# Mutating a minibinder against a DUF1934 protein

The target was a DUF1934 domain-containing protein from Clostridiaceae.

Target sequence: MSTLKAKKIIDTIDKGIELNPTTIEFKHTEKLIVDGAFEEVETIKALKVLIYLEDSSNKIVIDSKTQGTSYSTDKYKMIANKDADIEINPKEAIEFKCLEGHMKVTATYPIQIENTICGYMCDLERVD

Starting binder sequence: DNYTVDELFLRAFRLVRRGDISEETEDLVFEAFEVLVIGTDQGRLKEVRREGSAILEEVDRRL

The predicted pose of the binder on its target:
Amino acid sequence: MSTLKAKKIIDTIDKGIELNPTTIEFKHTEKLIVDGAFEEVETIKALKVLIYLEDSSNKIVIDSKTQGTSYSTDKYKMIANKDADIEINPKEAIEFKCLEGHMKVTATYPIQIENTICGYMCDLERVD
Amino acid sequence: DNYTVDELFLRAFRLVRRGDISEETEDLVFEAFEVLVIGTDQGRLKEVRREGSAILEEVDRRL
């Protein structure tokens, strides 16, 4: 039962990504032990993901207080499959470029049923 | 329009984790999840929110 539920979710996420994937690349540091010493090796990790812009259901007034302009709190979101192995590391930010701009992953929410990770939902912030 | 796509994903995910719903109700939850993923990929966010909400509201009535 639980394994079948996980498989359905995994397959659905993979199907969604394959319909219109966005390929992202970012720096990934691996820790290797060479002759008993730690070495950090920087590599480029590539993933196929689904990126979308979520608009807010509420508008937010800018805290300038003299402006009557409403600003959107739209937020970029990302969905990645189970193999993405995305994790927030405060010392190593995940940043990448895509058609929408330069993005930074600010939060990651594993989609997990029991002990099975089925995918990842992420918050993105556009950085300049 | 009351929920973002993200909120609908989280709702559907919580429902999938339940072990106390009927198989028919569970099938609706999987249908909602598929609508959310496929529709989001195609940029139809307003339609996805409406369709996903409708399915999950029907699930709520069956709980």

All structures and binding effects described here were predicted by computer, not measured.

1. Phe9Thr/Val37Tyr was predicted to be harmful, so the starting binder remained the reference. Binder Phe9 had rested on target Ile79 and Met121, and binder Val37 on target Thr12, but the mutant could not be placed reliably. Threonine may have underfilled the hydrophobic patch, or tyrosine may have crowded the target helix.

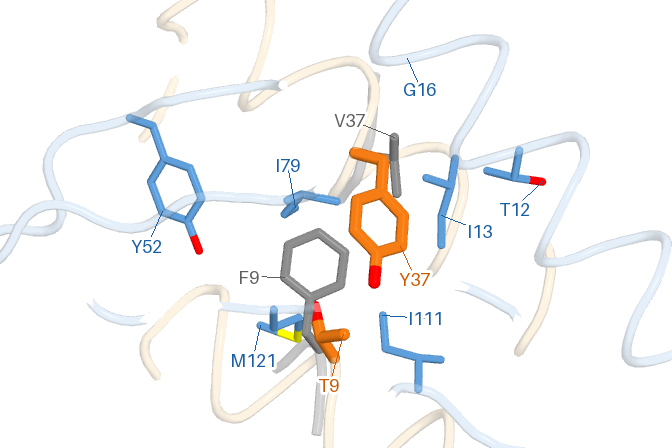
Phe9Thr/Val37Tyr on the earlier pose near target Thr12, Ile79 and Met121, with old side chains gray, new ones orange and target residues blue. Dashes in these pictures mark polar contacts in a single prediction; some don't hold up in repeat predictions, and the text doesn't count them.

2. Phe13Ile raised predicted affinity sharply and became the reference. In the binder's first helix, phenylalanine had touched target Ile111 and Gln112. Isoleucine kept Ile111 and exchanged Gln112 for Ile9, suggesting that a compact, branched side chain fitted better between these aliphatic target residues.

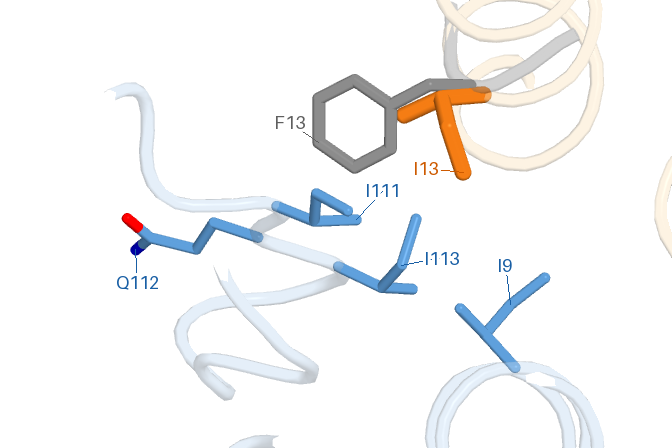
Phe13Ile beside target Ile9, Ile111, Gln112 and Ile113.

3. With Val16Phe/Phe33Leu/Arg49His, predicted affinity fell steeply. In the reference, Val16 met target Lys5 and Ile113, Phe33 covered target Ile9, Thr12 and Ile13, and Arg49 formed salt bridges with target Glu54 and Asp55. No dependable pose emerged, leaving crowding, reduced packing and lost charge all possible causes.

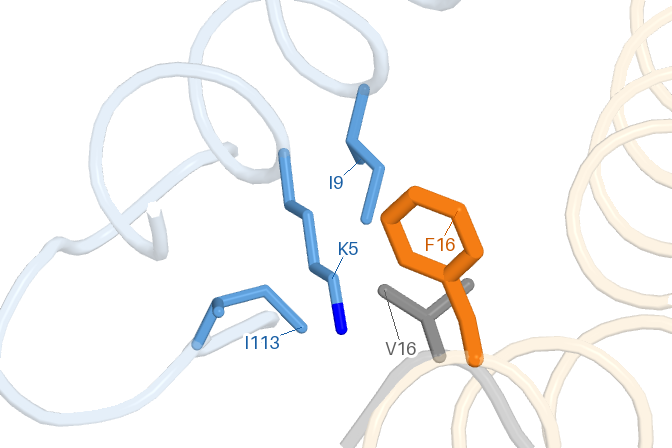
Val16Phe beside target Lys5, Ile9 and Ile113.

4. Phe9Met was predicted to be helpful and joined Ile13 in the reference. Methionine lay against target Ile79 and Met121, just as phenylalanine had. Its flexible chain may have followed this strand surface more closely, although binder Asp6 also came near the like-charged target Asp123.

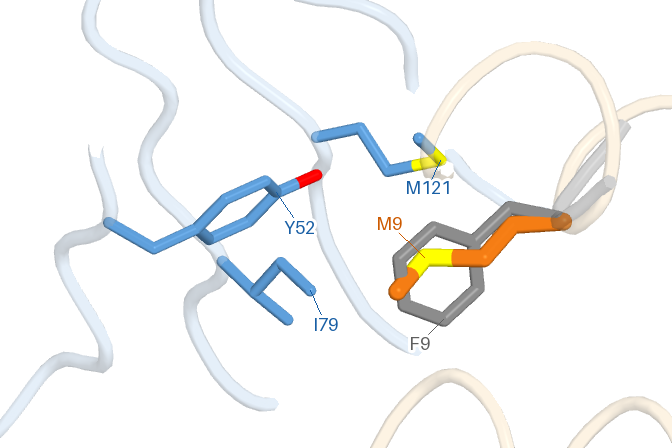
Phe9Met beside target Tyr52, Ile79 and Met121.

5. Asp6Tyr was predicted to be very harmful. The aspartate had made a salt bridge with target Lys77 and a backbone hydrogen bond to target Glu54. The binder adopted a different pose, with tyrosine against target Gly16, Leu19, Asn20, Leu50 and Ile62. The charge pair had probably helped position the first helix.

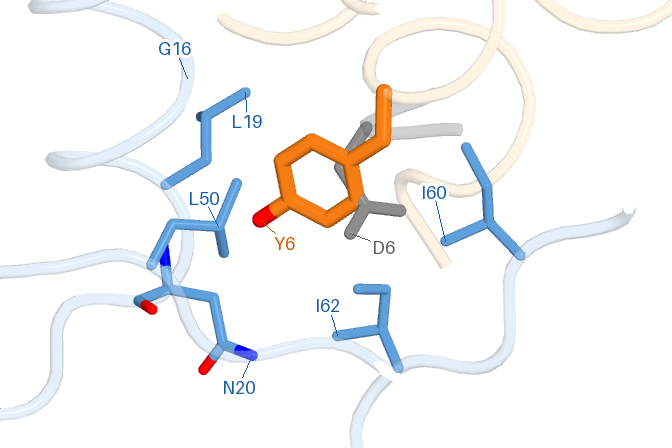
Asp6Tyr near target Gly16, Leu19, Asn20 and Leu50, with the old binder laid onto the new pose.

6. Val16Met/Phe30Asp lowered predicted affinity greatly. Methionine kept valine's partners and added target Ile9. On the second helix, Phe30 had spread over target Lys5, Lys8 and Ile9; aspartate formed salt bridges with the lysines but lost Ile9, and binder Asp27 lost its own bridge to Lys8. The new charge pairs may have been a poor substitute for aromatic packing.

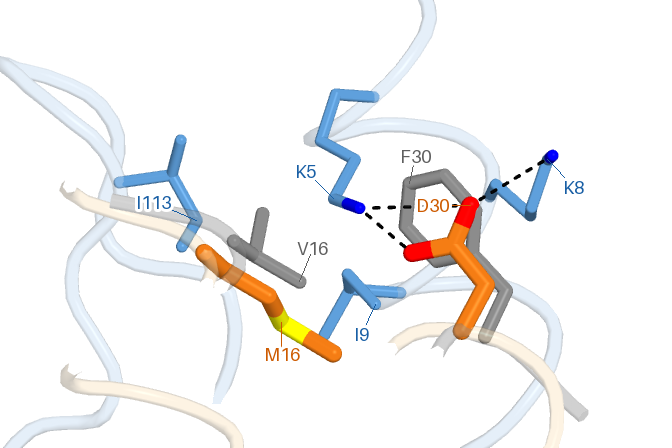
Val16Met/Phe30Asp beside target Lys5, Lys8, Ile9 and Ile113.

7. Predicted affinity fell with Thr4Ser/Val16Met. Serine preserved the binder loop's contact with target Glu54, while Met16 made a backbone hydrogen bond to target Lys5 but lost valine's packing against Lys5 and Ile113. The milder loss than in mutant 6 suggested that Phe30Asp had added harm there, though Val16Met was not tested alone.

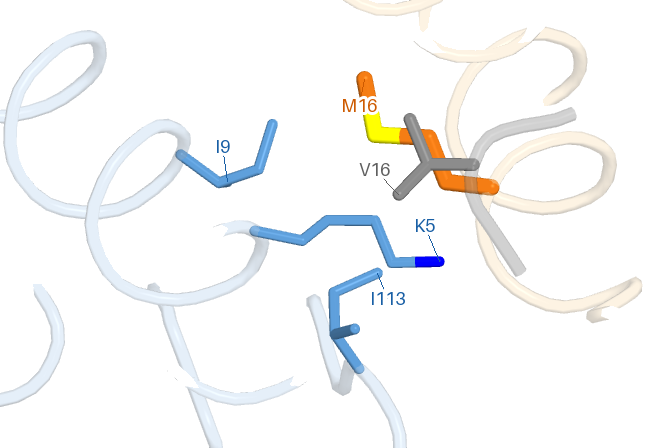
Val16Met beside target Lys5, Ile9 and Ile113.

8. Val5Tyr caused a large drop in predicted affinity. Tyrosine retained valine's contacts with target Tyr52 and Glu54, but farther along the helix, binder Met9, Leu10 and Ile13 lost their packing against target Ile79, Met121 and Ile9, respectively. The bulky ring may have levered the helix off its hydrophobic bed.

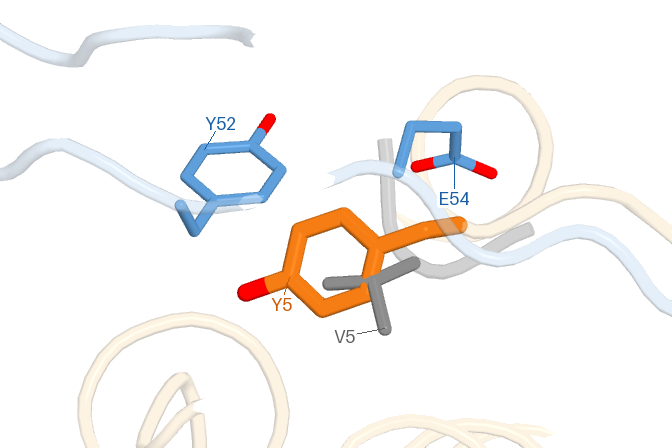
Val5Tyr beside target Tyr52 and Glu54.

9. Leu10Lys/Glu26Met was predicted to be helpful and became the reference. Lys10 kept leucine's contact with target Met121 and also reached Tyr109, plausibly through its long hydrocarbon stem. Met26 only grazed target Lys5, giving up a salt bridge, while binder Val16 and Arg18 gained backbone hydrogen bonds to that lysine. Either mutation could have supplied the benefit.

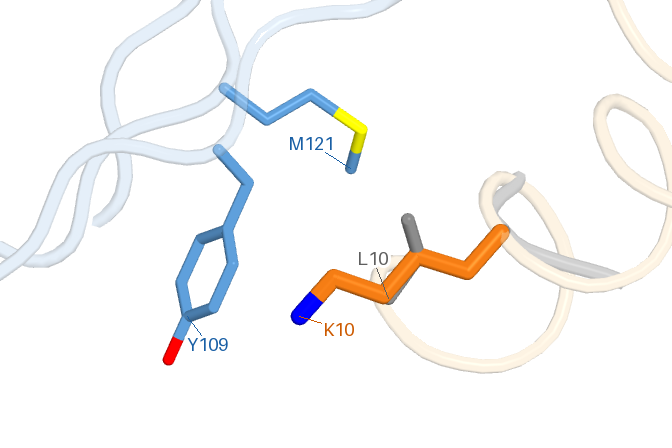
Leu10Lys beside target Tyr109 and Met121.

10. Arg49Tyr was predicted to be strongly harmful. This third-helix arginine only brushed target Asp55 in the reference, yet the mutant had no reliable pose. So faint a contact did not explain the loss, though longer-range attraction to the target's acidic loop may have mattered.

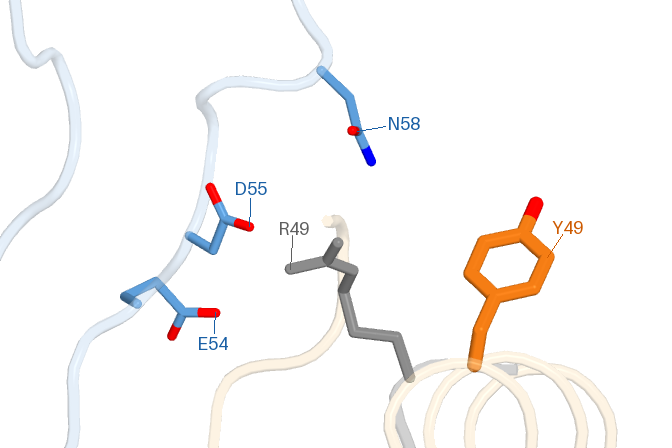
Arg49Tyr laid onto the earlier pose, near target Glu54, Asp55 and Asn58.

11. Met26Trp/Thr40Phe lowered predicted affinity. Tryptophan settled against target Lys5 and Lys8, and Phe40 kept threonine's contact with target Tyr52. However, binder Ile13 lost target Ile9, and binder Val16 lost its packing and hydrogen bond with Lys5. Added bulk on the second helix may have disturbed the first.

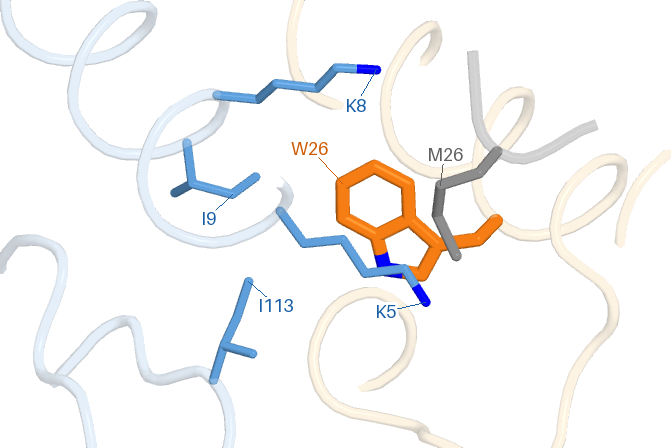
Met26Trp beside target Lys5, Lys8, Ile9 and Ile113.

12. With Arg17Thr/Glu34Phe, predicted affinity fell sharply. Arg17 had hydrogen-bonded to the backbone of target Gln112, while Glu34 had touched target Thr12 and paired with Lys15. The mutant's pose was uncertain, but threonine probably lacked the reach for the former bond, and phenylalanine could not form a salt bridge.

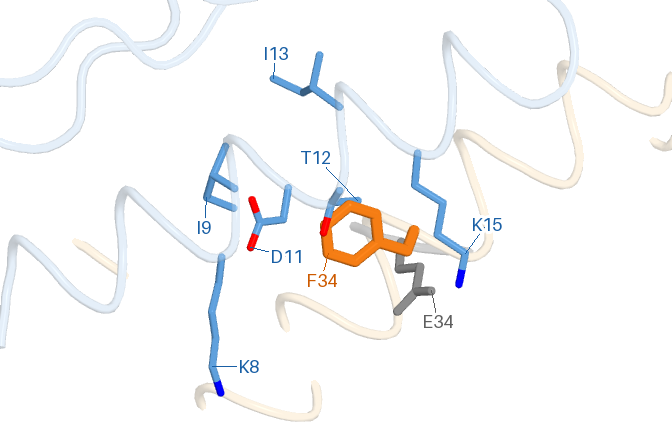
Glu34Phe laid onto the earlier pose, near target Asp11, Thr12 and Lys15.

13. Arg49Gly was predicted to be very harmful. The light touch on target Asp55 vanished, and the binder took a different pose. Since both a large and a tiny neutral replacement fared badly, arginine's charge seemed important; glycine may also have loosened the third helix.

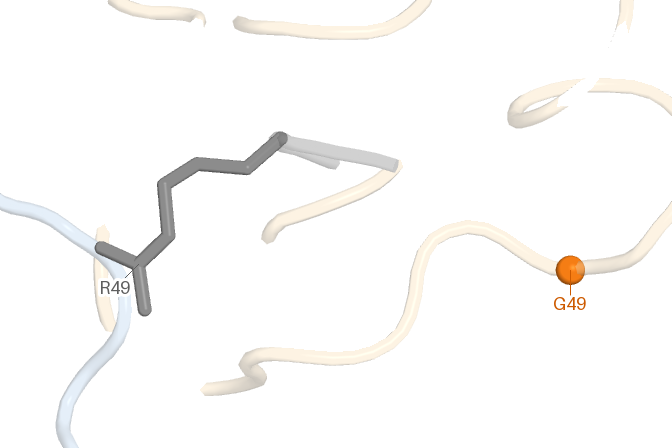
Arg49Gly with the old binder laid onto the new pose and no target residue near enough to draw.

14. Predicted affinity rose with Phe33Tyr/Thr40Ile/Asp41Gly, which became the reference. Tyr33 preserved the ring's contacts with target Ile9, Thr12 and Ile13. Ile40 kept target Tyr52 and added Leu50, while Gly41 only skimmed the area around target Asn20, where aspartate had packed. Broader hydrophobic contact was a plausible cause, but none of these second-helix mutations was tested separately.

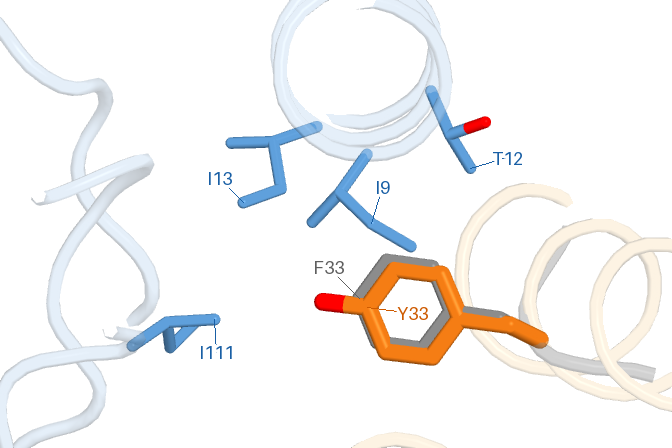
Phe33Tyr beside target Ile9, Thr12, Ile13 and Ile111.

15. Arg17Lys was predicted to be harmless but offered no gain, so the reference stood. Lysine maintained the hydrogen bond to the backbone of target Gln112 and added contact with Ile113. Either long, positive side chain apparently served here.

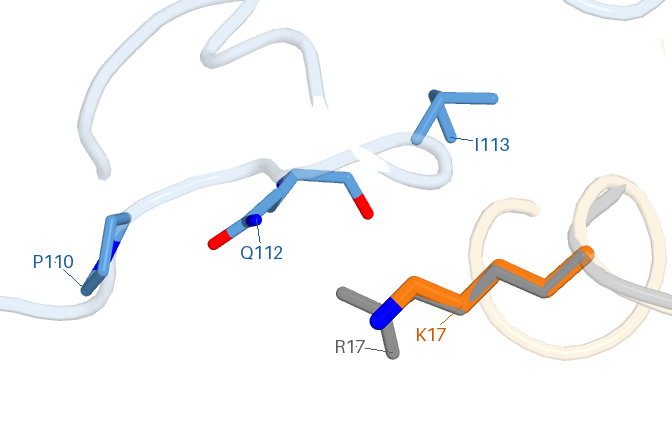
Arg17Lys beside target Pro110, Gln112 and Ile113.

16. Glu7Tyr/Gly41Ala/Lys46Glu left predicted affinity about level and was not kept. Position 7 lost its salt bridge to target Lys59, and position 46 its links to target Asp55 and Ser57. Ala41 nestled against target Gly16, Leu19 and Leu50, with a backbone hydrogen bond to Asn20. Gains and losses may have cancelled, or each may have been small.

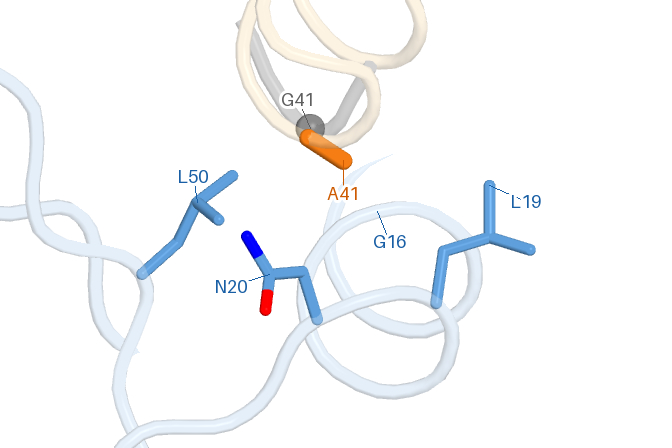
Gly41Ala beside target Gly16, Leu19, Asn20 and Leu50.

17. Asp1Asn/Glu7Gln was predicted to be harmless, and the reference was unchanged. Asp1 had hardly reached target Ser57 and Asn58, and neither new residue held a lasting contact. The salt bridge to target Lys59 again disappeared without a net cost, suggesting that it contributed little.

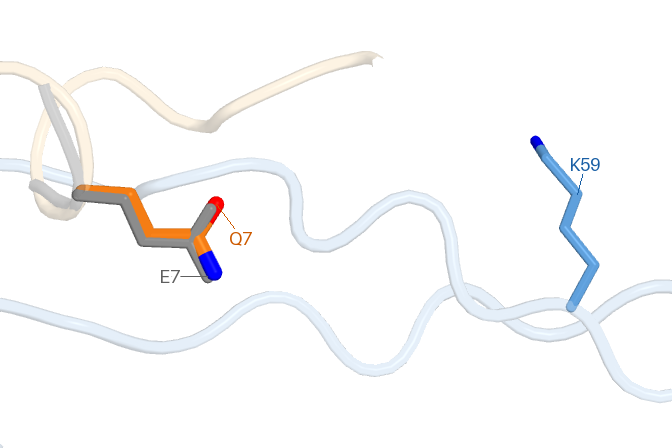
Glu7Gln beside target Lys59.

18. Met26Phe/Phe30Leu/Gly41Asn brought a steep fall in predicted affinity. Phe26 leaned on target Lys5 and Lys8, and Asn41 hydrogen-bonded to the backbone of target Gly16. Leu30, however, lost target Lys5 and Ile9, and binder Val16 lost its backbone bond to Lys5. As in mutant 6, removing the ring at position 30 was a likely but unproven cause.

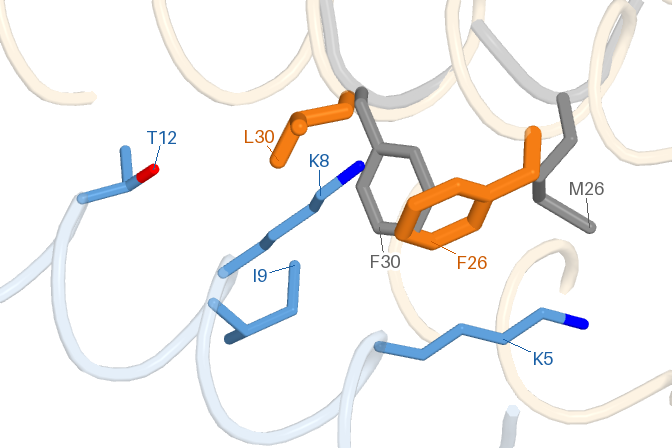
Met26Phe/Phe30Leu beside target Lys5, Lys8, Ile9 and Thr12.

The best design overall was mutant 14, carrying Phe9Met/Leu10Lys/Phe13Ile/Glu26Met/Phe33Tyr/Thr40Ile/Asp41Gly. Its predicted affinity was far above that of the starting binder, and its interface was modelled with confidence.

Final binder sequence: DNYTVDELMKRAIRLVRRGDISEETMDLVFEAYEVLVIGIGQGRLKEVRREGSAILEEVDRRL

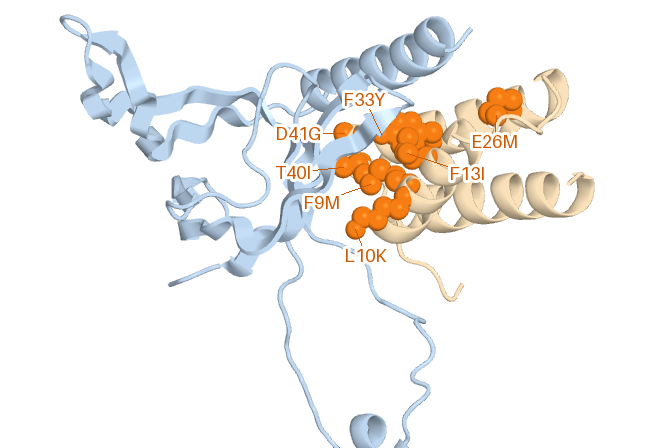
The final complex, with the target pale blue, the binder pale orange and side chains that differ from the start as orange spheres.

On the binder's first helix, the predictions favored medium-sized aliphatic side chains: Met9 against target Ile79 and Met121, Ile13 between target Ile9 and Ile111, and valine at position 5. Aromatic rings did worse at each. On the second helix they favored rings at positions 30 and 33, over the target helix from Lys5 to Ile13. That preference came from combined mutations, as did the support for binder Lys10, Val16, Met26, Val37, Ile40 and a small residue at 41.

Among polar residues, the predictions most clearly favored binder Asp6 opposite target Lys77 and binder Arg49 near target Asp55. They accepted arginine or lysine at 17 and gave weaker support to binder Glu34 opposite target Lys15, while binder Glu7 appeared dispensable. They argued against removing the charges at 6 and 49, and against adding bulk that cost the first helix its hydrophobic packing.